Q: How does a small protein hold a surface that is greasy in the middle, charged at the rim, and edged by a β-strand whose backbone still wants hydrogen-bonding partners? The target is bacterial molybdopterin adenylyltransferase, an enzyme of molybdenum cofactor synthesis. The binder is an 81-residue minibinder.

Target sequence: MADAGEYDIIFTSGGTGLSPRDVTPEATLAAIERPVPGIPEAMRTASLEITPRAMLSRAVAGLRGKTLIINLPGSPKAALENVQVFLPTLEHAVETLRGDAHECADNT

Starting binder sequence: MEELAREIAMRVRDYFRERGKRVNKIVLVFGYLDDGGYVDAVRVYMLEAGPDLRRLSIEDKPPDESSYEFIKRKILEAASQ

Structure prediction before any mutation:
């Protein structure tokens, strides 16, 4: 029986821009098993209301096992703002991970 | 940067706890810190986001490992724990 009450979340901060040294998305893609493109899309949508530079972000997100990995902006202020603004989306993502177990409630 | 890692972990943990949910571990991988001045520097903070927010570990990228390899390795290690 899977334990549905505990998840690990990995955040990165920085390295998602256009510089050749910005390699975080590639390292993240190499580590994940299943991309979750809706997460960075939601983050960019929210960030675009603040700055057009959000369109240049190459941030990704994905799953490895039951661990969710999410790229955040490099600026401490932007990273905190993005986390705070999209926490409901993050909660939904975690709930989807629990629901993806396709276990019936009677498996509890 | 440790303060940022702890603040992110606390906000995520507290948000989920208000809704009856638990996040076990939050790992922060910082690369290319814009306002920190670290060129080719990557640092990992591991935070246990359970009831206590304990057992922090801190690891800097070794000078002879690329940022790509370090970030990938730390993500894989964190995901396998």
């Amino acid at each position: 029986m899977a334990d549905a009450g505990e998840y690990d979340i990995i955040f990165t901060s920085g390295g998602t821009g256009l510089s050749p040294r910005d390699v975080t998305p590639e390292a993240t893609l190499a580590a994940i098993e299943r991309p979750v493109p809706g997460i960075p899309e939601a983050m960019r949508t929210a960030s675009l209301e603040i700055t057009p530079r959000a369109m240049l972000s190459r941030a990704v997100a994905g799953l490895r096992g039951k661990t969710l990995i999410i790229n955040l902006p490099g600026s401490p202020k932007a990273a905190l703002e993005n986390v705070q603004v999209f926490l409901p989306t993050l909660e939904h993502a975690v709930e989807t991970l629990r629901g993806d177990a396709h276990e019936c409630a009677d498996n509890t | 940067m440790e303060e940022l890692a702890r603040e992110i972990a606390m906000r995520v943990r507290d948000y989920f706890r208000e809704r009856g949910k638990r996040v076990n571990k939050i790992v922060l991988v910082f690369g290319y810190l814009d306002d920190g001045g670290y060129v080719d520097a990557v640092r990992v903070y591991m935070l246990e986001a359970g009831p206590d927010l304990r057992r922090l570990s801190i690891e800097d990228k070794p000078p002879d490992e690329s940022s790509y390899e370090f970030i990938k390795r730390k993500i894989l290690e964190a995901a396998s724990q």

A: The binder has to answer all three features at once. Its first helix lies along target residues L80, V83, L87, L90 and V94, with the acid E91 among them. Its first strand pairs with the target strand from Y7 to S13. Its second helix covers the small residues A27 and A31, near R64. Structures and rankings here all come from a prediction model, and nothing has been measured in an assay.

Q: Round one makes three substitutions in the binder: R11L in helix 1, and S67R and Y68K in helix 2. What happens?

A: The design ranks better, so all three are carried into the working design. Binder R11 had a hydrogen bond to target Q84; L11 instead lies against V83, Q84 and L87. R67 reaches target R21 and V23, which S67 hardly met, although R21 carries the same charge. K68 keeps Y68's contacts with V23, E26 and A27. Leucine probably suits the greasy V83 and L87, but the three effects can't be separated.

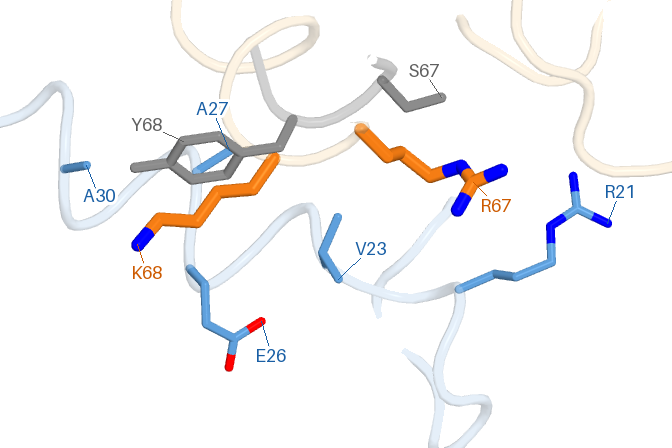
Y68K and S67R in the binder, with target residues R21, V23, E26, A27 and A30; old side chains are gray, new ones orange and the target's blue. Here and below, any dashes link polar atoms that lie close in one sampled model; the text goes by what most predictions agree on, which may be fewer bonds.

Q: Next come R22Q in the loop before the binder's strand, Y32A at the strand's end, and I71V in helix 2.

A: This set ranks worse, and the working design stays as it was. Binder R22 forms a salt bridge with target E6, while Q22 only grazes that area. V71 keeps A27 but loses T24. Y32 had no steady contact to lose. A neutral glutamine can't replace arginine's charge pairing, which may be part of the cost.

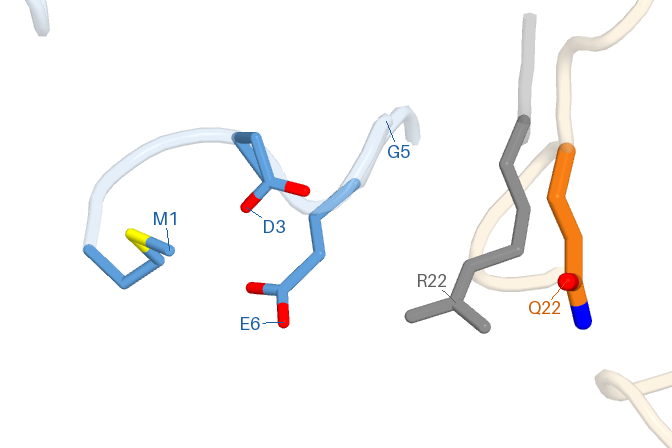
R22Q in the binder, near target residues M1, D3, G5 and E6.

Q: Then E7L in helix 1, K21E in the loop, and I26V and V29K in the strand.

A: The result ranks far worse and is dropped. Binder K21 bridges target E91 and E95; E21 gives them up and pairs with R98. L7 loses L80, V26 loosens against F11, and K29 loses the backbone hydrogen bonds that V29 makes with F11 and S13. Putting an acid beside two acids is a likely contributor, though not an isolated one.

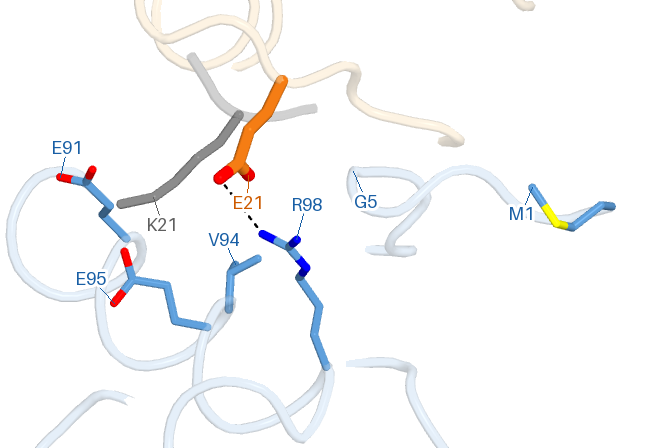
K21E in the binder, with target residues M1, G5, E91, V94, E95 and R98.

Q: What about E7F and F16V in helix 1, with K68M and I75Y in helix 2?

A: Binding is predicted to be strongly impaired, so the working design is kept. Binder F16 packs against target L90, E91 and V94, and V16 reaches none of them steadily. F7 still touches L80, and M68 loses only V23. Y75 even gains I10, A27 and a hydrogen bond to T28. The smaller valine leaving a gap at 16 would fit the result, but I75Y could also be at fault.

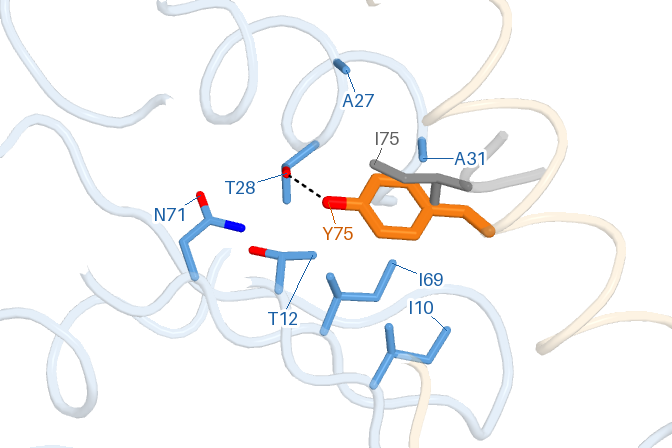
I75Y in the binder, with target residues I10, T12, A27, T28, A31, I69 and N71.

Q: Now L4Y and F16Y in helix 1, plus I26L in the strand.

A: It ranks worse, and none of the three is kept. Binder Y4 gains a hydrogen bond to target S13 but loses L80. Y16 holds L90 and E91 without V94, and L26 trades F11 for I9. Tyrosine's polar hydroxyl may sit poorly in such greasy surroundings.

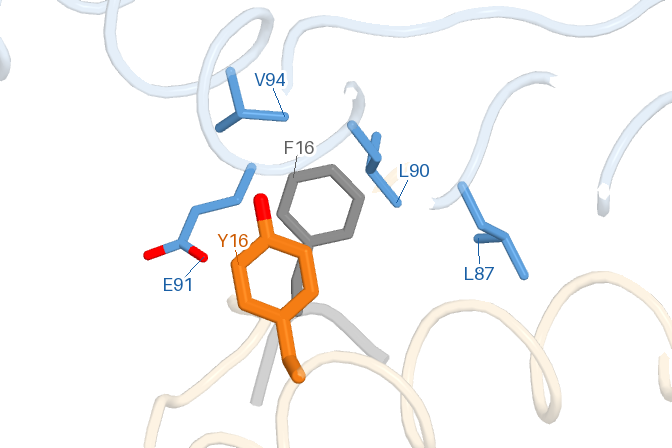
F16Y in the binder, with target residues L87, L90, E91 and V94.

Q: Next, I8L in helix 1, V27D in the strand and L76D in helix 2.

A: The trio ranks far worse, and the working design stands. Binder L8 leaves target F11 for L72 and L80 while keeping V83. D27 retains its backbone hydrogen bonds with I9 and F11. D76 gains a salt bridge with R64 but loses A31. These modest changes don't account for so large a drop.

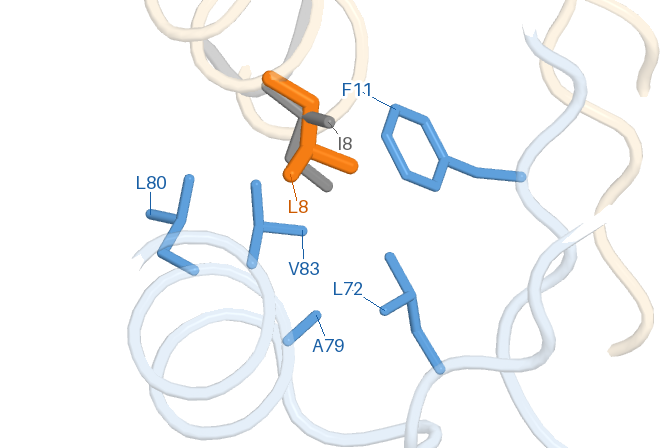
I8L in the binder, with target residues F11, L72, A79, L80 and V83.

Q: And R22M in the loop, L28Y in the strand, and I71P and A79I in helix 2?

A: They rank worse together and are not adopted. Binder M22, like Q22 before it, loses the salt bridge with target E6. Y28 still packs on F11, and I79 sits more firmly on I10, R64 and T67. P71 keeps A27 but not T24. Proline disrupts helical hydrogen bonding, so I71P is a plausible culprit, though not a proven one.

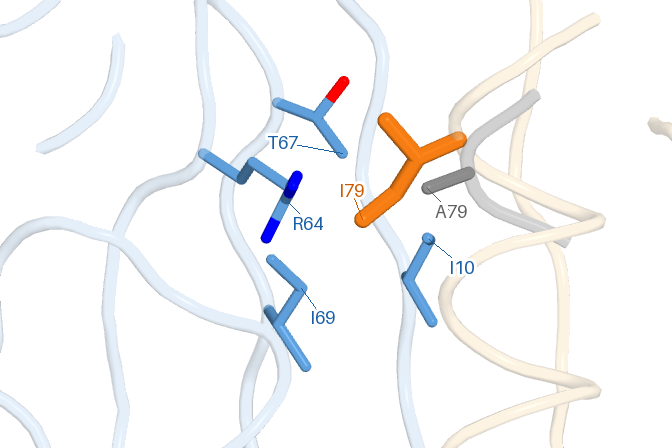
A79I in the binder, with target residues I10, R64, T67 and I69.

Q: Then L4H and L11I in helix 1, with L28K in the strand.

A: This combination ranks worse, so the working design is unchanged. Binder H4 swaps target L80 for a hydrogen bond to S13. I11 touches V83, Q84 and L87 only loosely, and K28 moves from F11's side chain to I10. Nearby, N24 and K25 lose backbone hydrogen bonds with Y7 and I9. More polar side chains at 4 and 28 may fit this greasy surface less well.

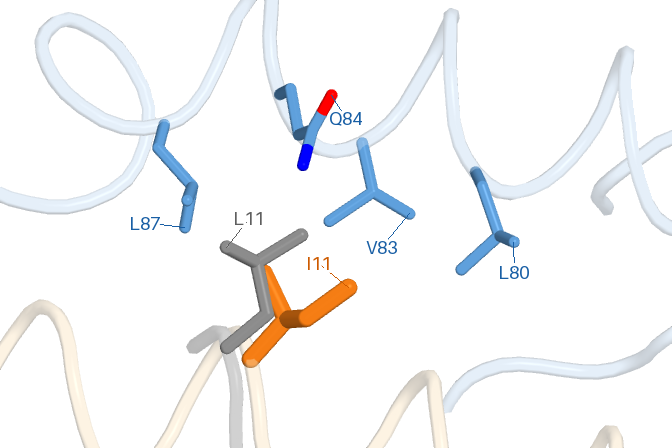
L11I in the binder, with target residues L80, V83, Q84 and L87.

Q: Next are E7R in helix 1 and K25R, V29I and G31M in the strand.

A: Binding is predicted to improve, and all four join the working design. Binder R7 still packs on target L80. R25 stays on D8 and adds a backbone hydrogen bond there. I29 now covers I10 and T12, while M31 reaches T12 and T24, where G31 had no side chain to offer. The extra bulk along the strand probably helps, but the gain belongs to the set.

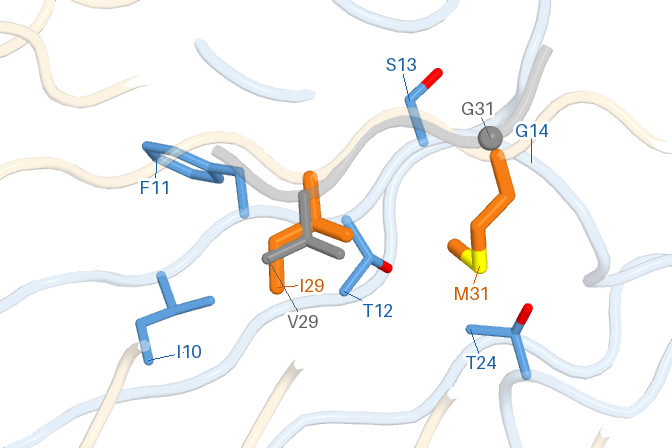
V29I and G31M in the binder, with target residues I10, F11, T12, S13, G14 and T24.

Q: From there, L28P and F30V in the strand, and L53Y in a loop.

A: The new version ranks better and becomes the working design, with all three substitutions kept. The contacts don't explain why. Binder P28 touches target F11 less than L28 did, V30 stays on S13 as F30 did, and position 53 meets the target neither before nor after.

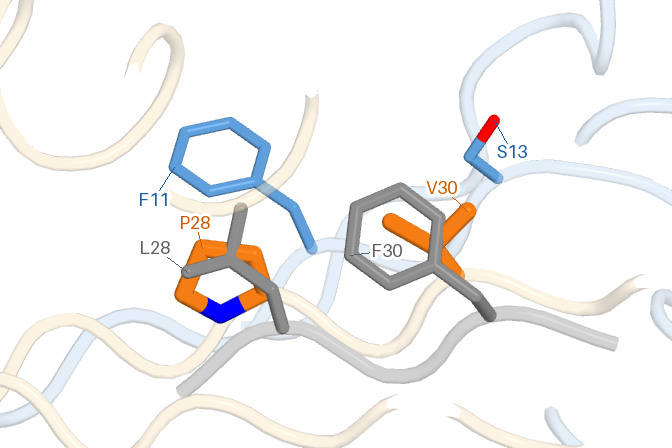
F30V and L28P in the binder, with target residues F11 and S13.

Q: Now Y15H in helix 1, M31G in the strand and L33M just after it.

A: That ranks far worse, and the working design is retained. Binder Y15 packs on target L87, P88 and E91; H15 keeps only L87, adding a hydrogen bond to its backbone. G31 keeps the backbone pairing with S13 but loses T12 and T24, and M33 loses G14. Lost side-chain coverage at 15 and 31 is a reasonable explanation.

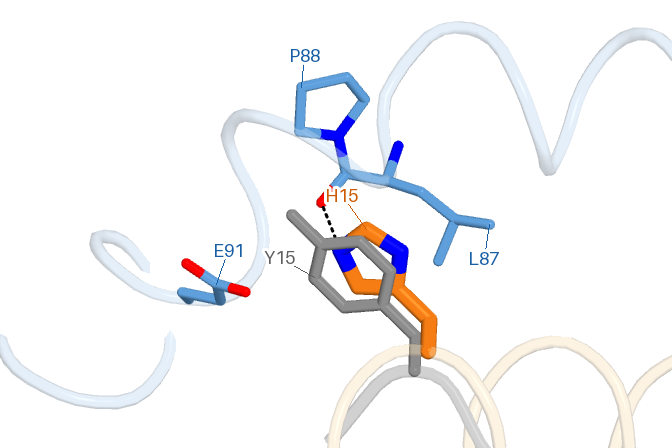
Y15H in the binder, with target residues L87, P88 and E91.

Q: Try Y15W and F16V in helix 1, with R25N in the strand.

A: The prediction is far worse, and the binder's placement shifts. Nothing is carried forward. Binder W15 keeps Y15's contacts and adds target L90, but V16 again has no steady partner. N25 loses D8 and the backbone pairing with I9. Unlike arginine, asparagine has no positive charge to offer D8, which may matter here.

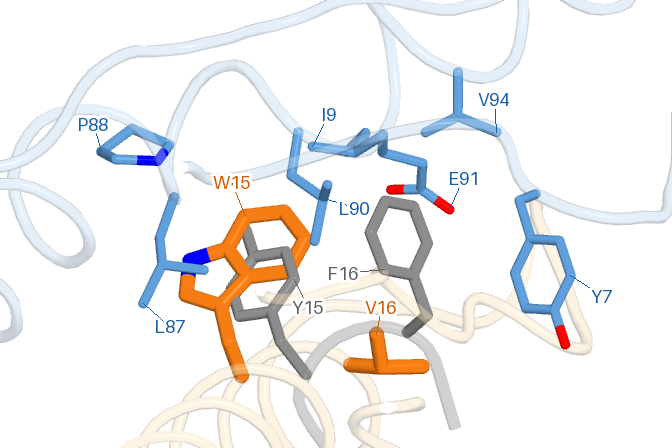
Y15W and F16V in the binder, with target residues Y7, I9, L87, P88, L90, E91 and V94.

Q: Next, V27T in the strand, with L76K and A78I in helix 2.

A: It ranks far worse, again with a shifted placement, and the working design holds. Binder T27 loses the backbone hydrogen bonds to target I9 and F11. K76 still covers A31 and R64, and I78 stays on I10. Setting lysine's positive charge beside R64 is probably unfavorable, but the share of each substitution is unknown.

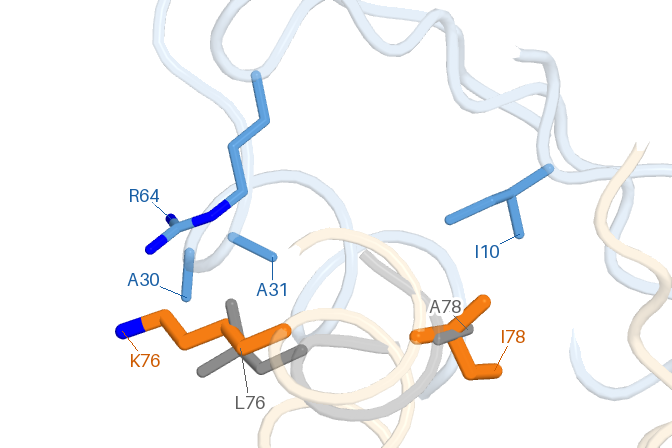
L76K and A78I in the binder, with target residues I10, A30, A31 and R64.

Q: Then V23W and N24H in the loop, M31S in the strand, and I71M in helix 2.

A: The group ranks worse and is set aside. Binder W23 loses target I9. H24 keeps D8 but not E6 or the backbone bond to Y7. S31 gains a hydrogen bond to S13's backbone yet loses T12 and T24, and M71 sits loosely. Serine is probably too short to replace methionine's coverage.

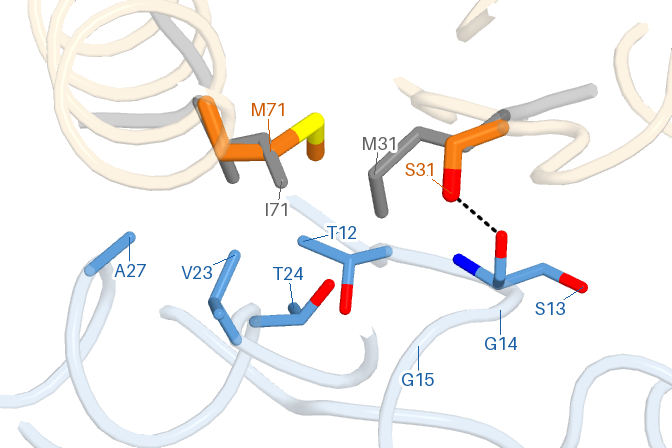
M31S and I71M in the binder, with target residues T12, S13, G14, G15, V23, T24 and A27.

Q: How about R19N in helix 1, R25F and V30N in the strand, and L76W in helix 2?

A: Binding is predicted to be greatly impaired, and the working design remains. Binder N19 replaces a salt bridge to target E91 with a hydrogen bond. F25 gives up D8 entirely, N30 loosens on S13, and W76 keeps R64 but loses A31. Losing two positive charges that face acids may explain much of this.

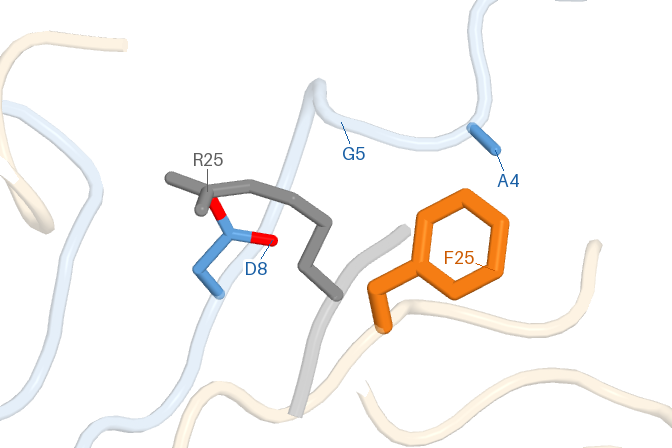
R25F in the binder, with target residues A4, G5 and D8.

Q: And F16L in helix 1, P63A in a loop, and I71A and K72A in helix 2?

A: This ranks far worse, so the working design is untouched. Binder L16 only grazes target L90, losing E91 and V94. A71 touches A27 lightly, and A72 keeps A27 but loses A30. Position 63 has no steady contact either way. Trimming three contacting side chains plausibly leaves the surface undercovered.

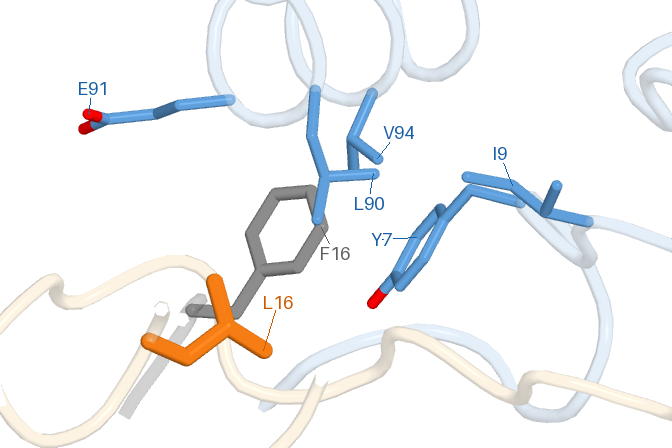
F16L in the binder, with target residues Y7, I9, L90, E91 and V94.

Q: Which design comes out on top, and what does this target want from a binder?

A: The best is the working design from the L28P, F30V and L53Y round, predicted to be far better than the start.

Final binder sequence: MEELARRIAMLVRDYFRERGKRVNRIVPIVMYLDDGGYVDAVRVYMLEAGPDYRRLSIEDKPPDESRKEFIKRKILEAASQ

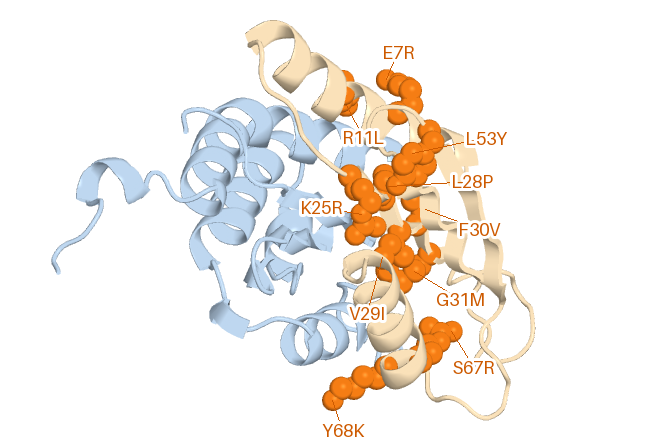
The whole final complex, with the target pale blue, the binder pale orange, and the side chains that differ from the start as orange spheres.

The predictions favor a greasy, well-filled helix 1: leucine at 4 and 11, tyrosine at 15 and phenylalanine at 16, against target residues from P76 to V94. Valine, tyrosine and leucine at 16 all appear in lower-ranked sets. Around that core, positive charge suits the target's acids: R19 and K21 face E91 and E95, R22 can pair with E6, and R25 meets D8.

Along the strand, backbone pairing with I9, F11 and S13 comes first, with I29 and M31 adding cover. Helix 2 seems to want I71 and L76 over A27 and A31; each replacement tried at either position sits in a set that ranks lower. The things to avoid are acids facing E91 and E95, shrunken side chains at 16 and 31, and proline within helix 2. Since substitutions were always tested in groups, these are leads to test singly, and whether any of these designs really binds is unknown.